A methionine sits in the middle of a helical stretch of archaeal GimC subunit beta, offering a flexible, greasy side chain flanked by charged residues. Here we follow a nanobody against that site as a script tries mutations, each time on the best design so far, which we call the template. All structures are computed, and every outcome reflects a prediction about the interface rather than a measured affinity.

The target: MEENNLEKLTLDYQKVEEQLQALSMQREQFTAQKDELSHAKEQIEGSSGKIYSSVGGAIVEATKEAALEDINEKSELTDMRLTMLKKQIDELKKREQELREKVMSMVNGQKGK

The starting nanobody: QVQLQESGGGLVQAGGSLRLSCTASGRTDGINSMGWFRQAPGKDREFVAAITWSGGTTDNAGSVKGRFTISRDNAKNTVYLQMNSLKPEDTAVYYCAALAQEGSSPPDTSSYWGQGTQVTVSS

Computed backbone of the complex, before any changes:
């Protein structure tokens, strides 16, 4: 009976760890996207040549100002995604800790007998 | 400090439409983007849509693309989520979120959340 509860908690813990790993990979993906946008911003700010932009799969010439605005807009949207991933990760880490403590409590209670 | 208040949730039949509103109050001069997330019973909270405050650039989750439209009214500090062609799987609590740049040297980004509004889509 208590072994069924321990098995359930252990499976829940494993599921939370899998979720954390998946969210961490997404966070790395959006972090890399944010870094790419920052790099592109630096390249454009230092540019004296023509600037080209992708619009619906087509490459078109853009002004420096328009390209920087597009990068800033995309960066703000990426920040929204990263902020939510951080919140989701923090919540799952709390749940992971709670599950770990429950498992350890059940193991210690069994040993005390 | 930014407070967010959602409204417009309710019960609607499949195929129907709802418009959610979220109004920001308090120190709103630093808001750079706002958006919507949702959480169905037993599921993780998921991204729905976001909009930038300055340029109005939008991002929509694939599951709602073509059906949901996010828009903003900067003068009212309000974002809207127009939800069309609603399906039972859209049933969830919808949360408004805002990112705001706060402080000076260096500025810091803070996130804010509403209390949520229930949307229920019956078949």

Numbering is sequential along each chain, not an antibody scheme. The central methionine is the target's M80. At the start, the binder's CDR2 loop meets the target's E73 and L77, while its framework residues F37, F47 and W113 cover the target's R81 and M84. Mutations always refer to the binder.

## L99->A

L99, in CDR3, rests against the target's D79, M80 and T83. L99->A is predicted to improve binding. The alanine keeps only the M80 contact, and the binder's T57 and D59 lose touch with the target's L77. The leucine may have been crowding the helix or holding a greasy group too near the charged D79. This variant becomes the template.

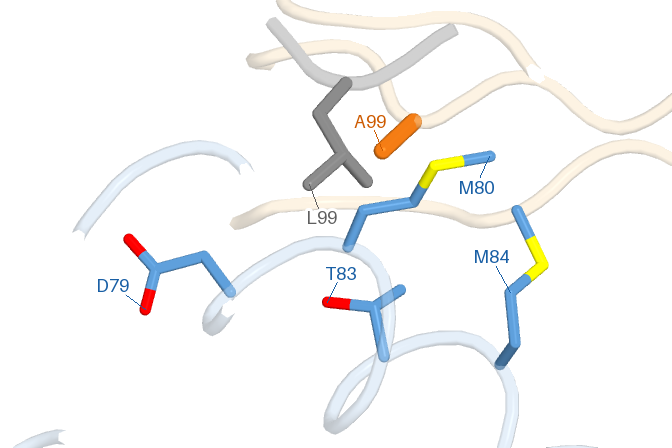
L99->A beside the target's D79, M80, T83 and M84, with the old side chain in gray, the new one in orange and target residues in blue. In every panel, a dashed line is a polar contact in that particular model; a bond that most other predictions lack is treated as absent in the text.

## S33->V

S33, in CDR1, lies against the target's M80. For the binder carrying S33->V, the predicted association is favored over the template. The valine reaches the target's E76 and L77 as well as M80, and the binder's S111 gains a backbone hydrogen bond to the target's K87. A compact hydrophobic group probably suits this leucine and methionine surface better than a hydroxyl. V33 is carried forward.

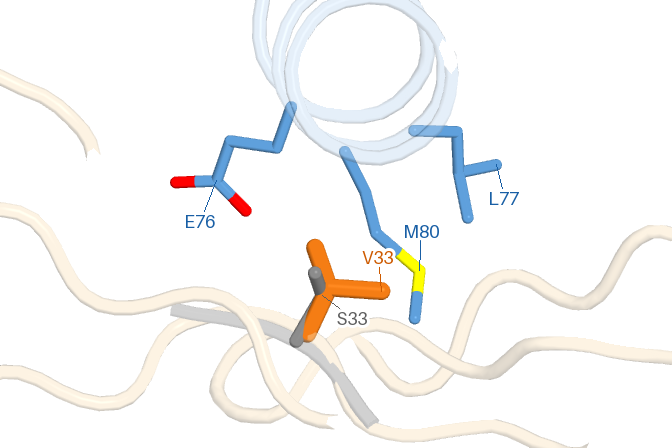
S33->V with the target's E76, L77 and M80.

## A50->W

A50, in CDR2, just grazes the target's L77 and M80. In the model, A50->W renders the binder far less sticky. No reliable bound arrangement emerges, so there are no new contacts to inspect. Most likely the indole ring needs more room than this spot offers.

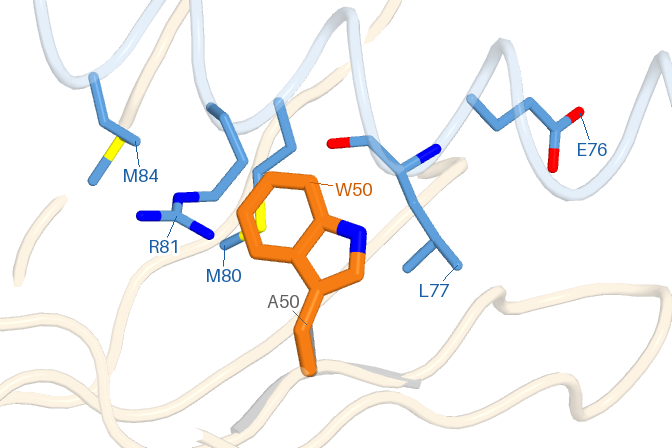
A50->W laid onto the earlier design's pose, with the target's E76, L77, M80, R81 and M84.

## G35->A + T52->Q

G35, in CDR1, brushes the target's M80. T52, in CDR2, hydrogen-bonds to the target's E73 and nestles against E73 and L77. Together, G35->A + T52->Q are predicted to weaken binding sharply. The nanobody cannot be placed with confidence. Either larger side chain could be pushing the helix away, but this variant cannot tell us which.

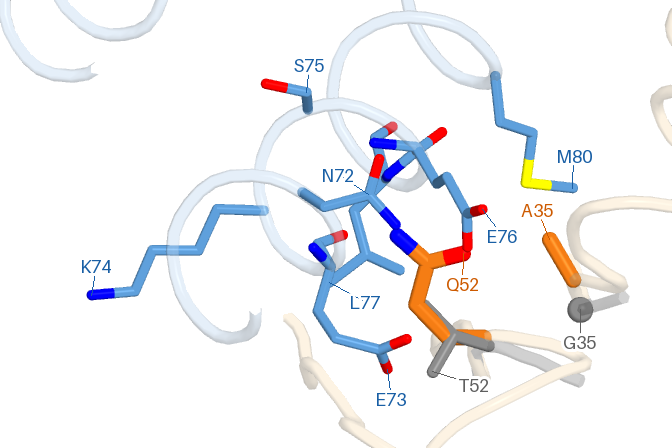
G35->A + T52->Q laid onto the earlier design's pose, with target residues including E73, L77 and M80.

## T109->L + S111->T

In CDR3, T109 touches the target's T83, while S111 touches T83, M84 and K87 and bonds to K87 through the backbone. With T109->L + S111->T, the predicted association is strongly disfavored relative to the template.

The leucine lands against the target's D79, and T111 keeps only T83. The binder's V33 and D44 also let go of the target's L77 and Q19, respectively. Losing the K87 bond and putting a leucine by an acid are both plausible costs. A salt bridge gained between the binder's D59 and the target's R81 does not make up the difference.

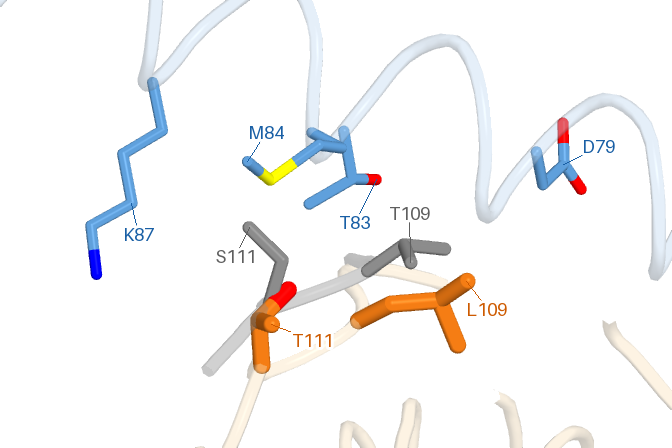
T109->L + S111->T with the target's D79, T83, M84 and K87.

## N32->K + S111->G

N32, in CDR1, leans on the target's E76, and S111 sits against the target's T83, M84 and K87. N32->K + S111->G makes the modelled binder stickier.

The lysine hardly reaches E76, so no salt bridge explains the gain. G111 keeps the backbone bond to K87, the binder's F37 picks up the target's M80, and the binder's W113 hydrogen-bonds to the target's E91. Removing the serine side chain may let the framework settle closer, though neither mutation is tested alone. Both join the template.

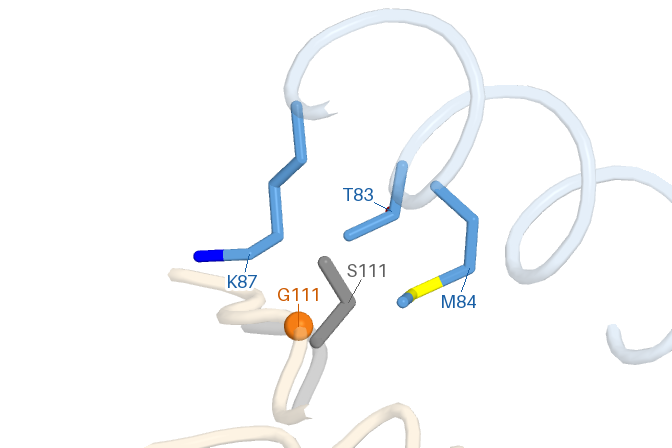
S111->G with the target's T83, M84 and K87.

## G35->F + G55->A

G35 lies at the edge of the target's M80, and G55, in CDR2, makes a backbone hydrogen bond to the target's E73. G35->F + G55->A is expected to weaken binding greatly. The prediction yields no trustworthy complex. A ring at position 35 could collide with the helix, and alanine could strain the CDR2 turn, but their effects cannot be separated.

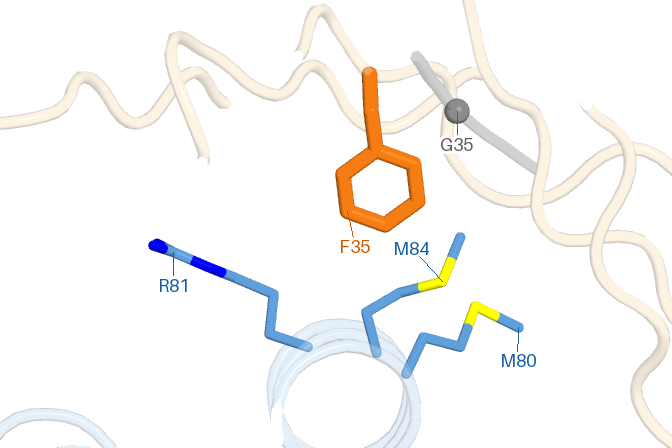
G35->F with the target's M80, R81 and M84.

## V33->I + T52->D

V33 covers the target's E76, L77 and M80, while T52 holds E73 and L77. For the binder carrying V33->I + T52->D, the computed association is less favorable than the template's. The nanobody adopts a different pose, with I33 on the target's M80 and M84 and D52 on M84. Repulsion between the aspartate and E73 could drive the move, although the longer isoleucine may contribute.

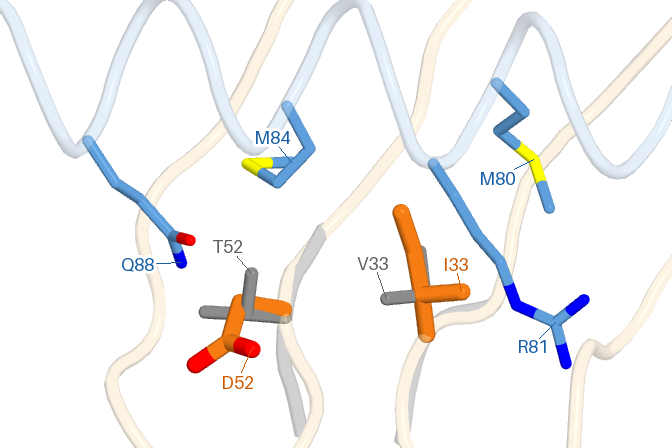
V33->I + T52->D with the target's M80, R81, M84 and Q88, the old binder laid onto the new pose.

## G55->F

G55 meets the target's E73 through a backbone bond. G55->F leaves the binder less sticky in the prediction.

The ring finds the target's A66, E69 and D70 and the backbone bond survives, but the pose shifts. The binder's K32 and S54 gain contacts with E73, while its T52 loses a hydrogen bond there and T57 loses its backbone bond. The binder's R45 also releases the target's Q88. Laying a ring on a mostly acidic patch seems a poor trade for the original bonds.

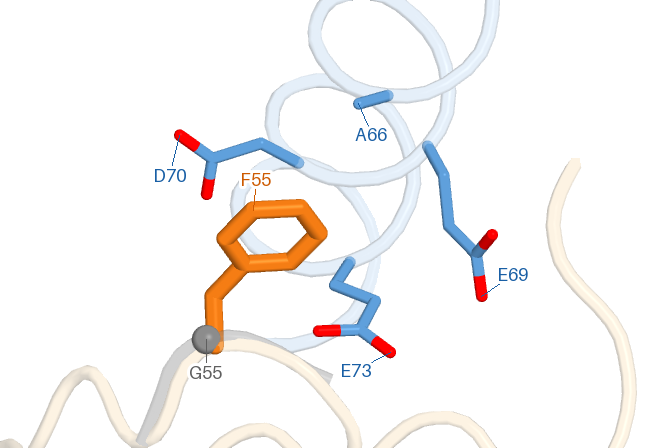
G55->F with the target's A66, E69, D70 and E73, the old binder laid onto the new pose.

## I51->L

I51, in CDR2, has only glancing contact with the target's L77. I51->L has essentially no effect on predicted binding. The leucine is just as peripheral, though the binder's S54 gains a hydrogen bond to the target's E73. This side chain probably serves the nanobody's fold more than the interface. The template keeps I51.

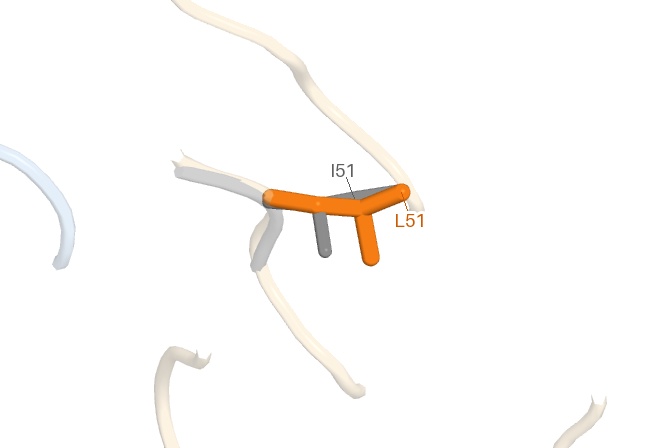
I51->L, with no target residue close enough to be drawn.

## A50->H

A50 sits just within reach of the target's L77 and M80. With A50->H, the predicted association is heavily disfavored relative to the template. As with tryptophan, no dependable docking is found. Histidine is smaller and more polar, so the shared problem is probably a rigid ring in a space suited to a methyl group.

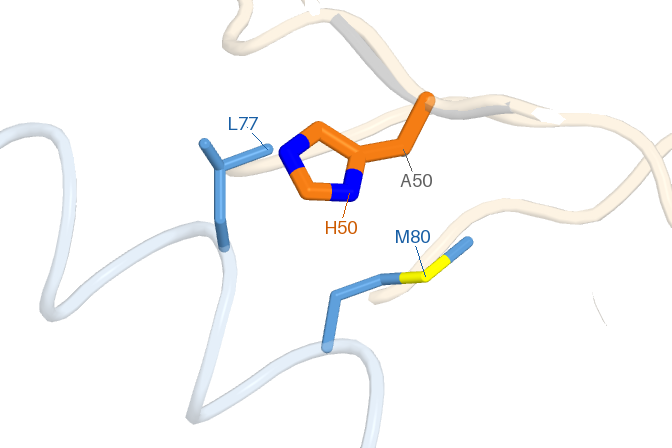
A50->H laid onto the earlier design's pose, with the target's L77 and M80.

## G35->V

G35 makes only faint contact with the target's M80. G35->V renders the modelled binder much less sticky.

The valine does press against M80, but the pose shifts. The binder's F37 loses M80, and its R45 and T57 lose their backbone bonds to the target's Q88 and E73. New contacts from the binder's F47 to the target's M84, and from D59 to the target's R81, do not compensate. Glycine appears to leave the space M80 needs, which also fits the paired variants with alanine and phenylalanine here.

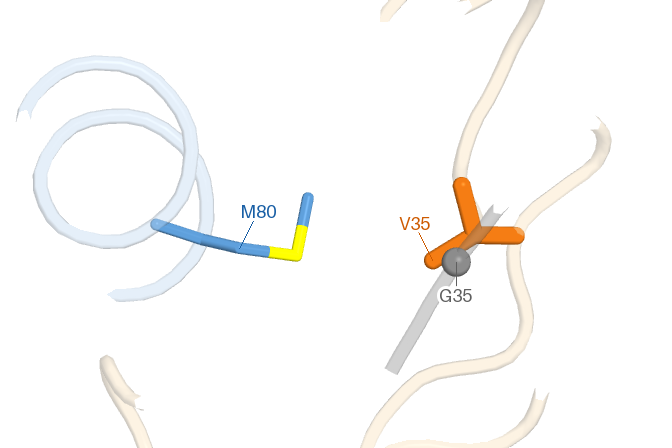
G35->V with the target's M80.

## T52->D

T52 hydrogen-bonds to the target's E73 and lies against L77. On its own, T52->D is predicted to weaken binding. The pose is again different, this time with the aspartate touching and hydrogen-bonding to the target's Q88. So this mutation can dislodge the binder without V33->I, probably because it sets one negative charge against another.

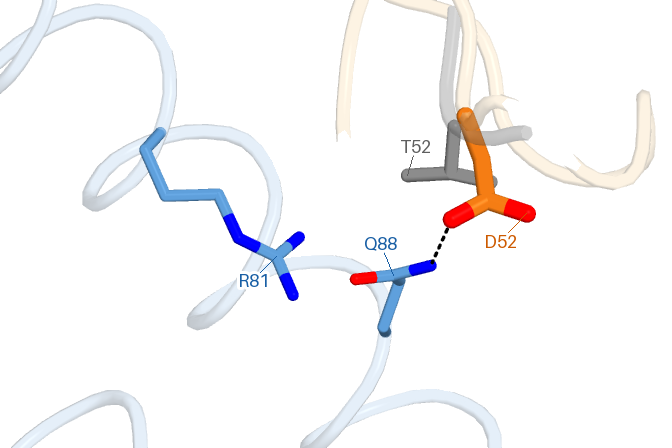
T52->D with the target's R81 and Q88, the old binder laid onto the new pose.

## T57->R

T57, in CDR2, touches the target's E73 and L77, bonding to E73 through both backbone and side chain. For the binder carrying T57->R, the predicted association is about on par with the template. The arginine forms salt bridges with the target's D70 and E73 and keeps L77, but also lies against the target's positively charged K74. That repulsion and the loss of threonine's bonds may cancel the gains. T57 stays.

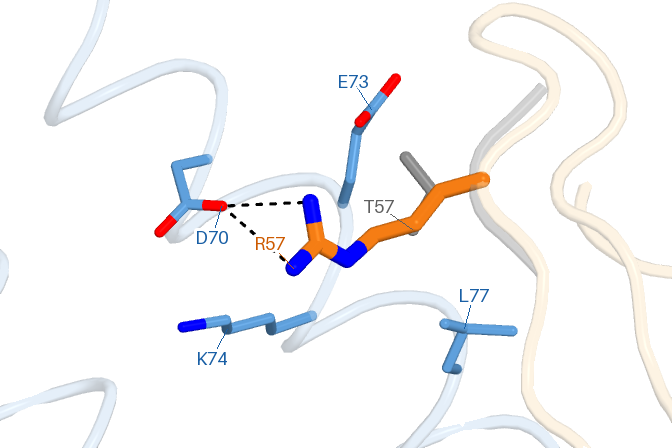
T57->R with the target's D70, E73, K74 and L77.

## T52->I + G111->N

T52 offers its hydroxyl to the target's E73, and G111 bonds through the backbone to the target's K87. T52->I + G111->N makes the binder far less sticky in the computation. No convincing pose results. Isoleucine cannot make the side-chain bond to E73, and asparagine adds bulk close to the helix, so either could be responsible.

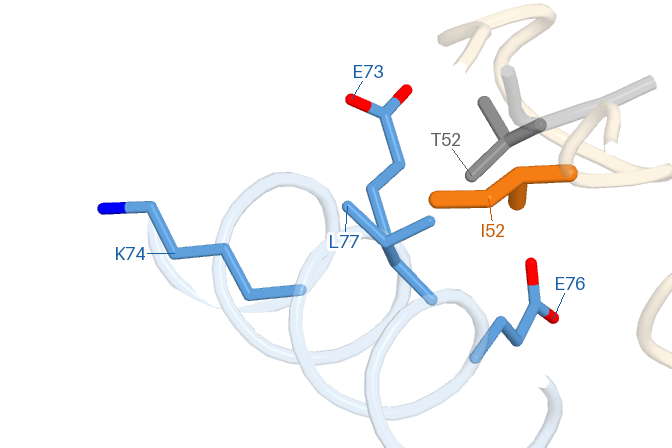
T52->I laid onto the earlier design's pose, with the target's E73, K74, E76 and L77.

## G55->T + G111->Q

G55 and G111 make backbone bonds to the target's E73 and K87, respectively. G55->T + G111->Q is predicted to weaken binding severely.

The pose shifts. T55 keeps its E73 bond and adds one to the target's D70, while Q111 bonds to the target's T83 instead of K87. The binder's S54 gains hydrogen bonds to E73, but its T52 and T57 lose theirs. The rearrangement resembles that of G55->F, suggesting that bulk at 55 disturbs CDR2, though Q111 may share the cost.

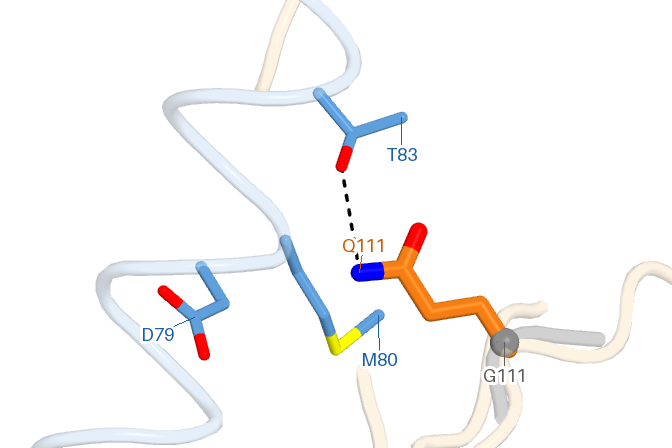
G111->Q with the target's D79, M80 and T83, the old binder laid onto the new pose.

## What the target wants

The best design carries N32->K + S33->V + L99->A + S111->G. It is predicted to bind far better than the starting nanobody, and its interface is modelled with confidence.

Its sequence: QVQLQESGGGLVQAGGSLRLSCTASGRTDGIKVMGWFRQAPGKDREFVAAITWSGGTTDNAGSVKGRFTISRDNAKNTVYLQMNSLKPEDTAVYYCAAAAQEGSSPPDTSGYWGQGTQVTVSS

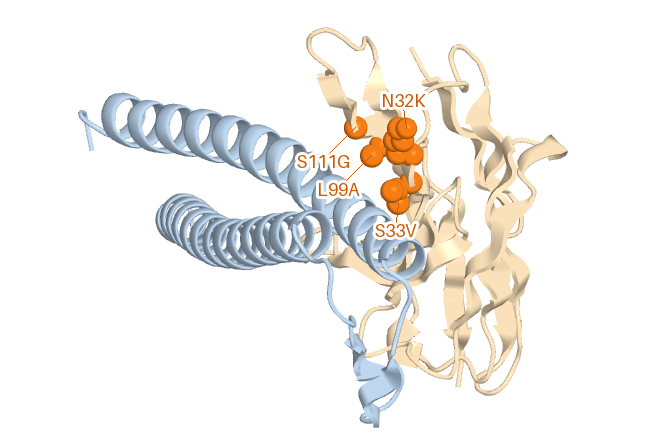
The final complex, with the target in pale blue, the binder in pale orange and side chains that differ from the start as orange spheres.

The predictions favor a close, hydrophobic fit around the target's L77, M80 and M84. On the binder, that means a compact valine at 33, a small alanine at 99, and little bulk at G35 and A50. The framework aromatics F37, F47 and W113, never mutated here, cover the target's M80, R81 and M84.

Polar contacts hold both ends. The binder's T52, G55 and T57 grip the target's E73, with threonine preferred at 52, glycine at 55, and arginine tolerated at 57. At the other end, the binder's G111, R45 and W113 bond to the target's K87, Q88 and E91, respectively. Glycine at 111 is favored, though only tested alongside K32.

The predictions argue against rings at 50, added bulk at 35 or 55, and an acid at 52. Variants with side chains larger than serine at 111 also fare poorly, always with a second mutation. On this target, new contacts bring no predicted gain when they pull the binder away from its original hold on E73.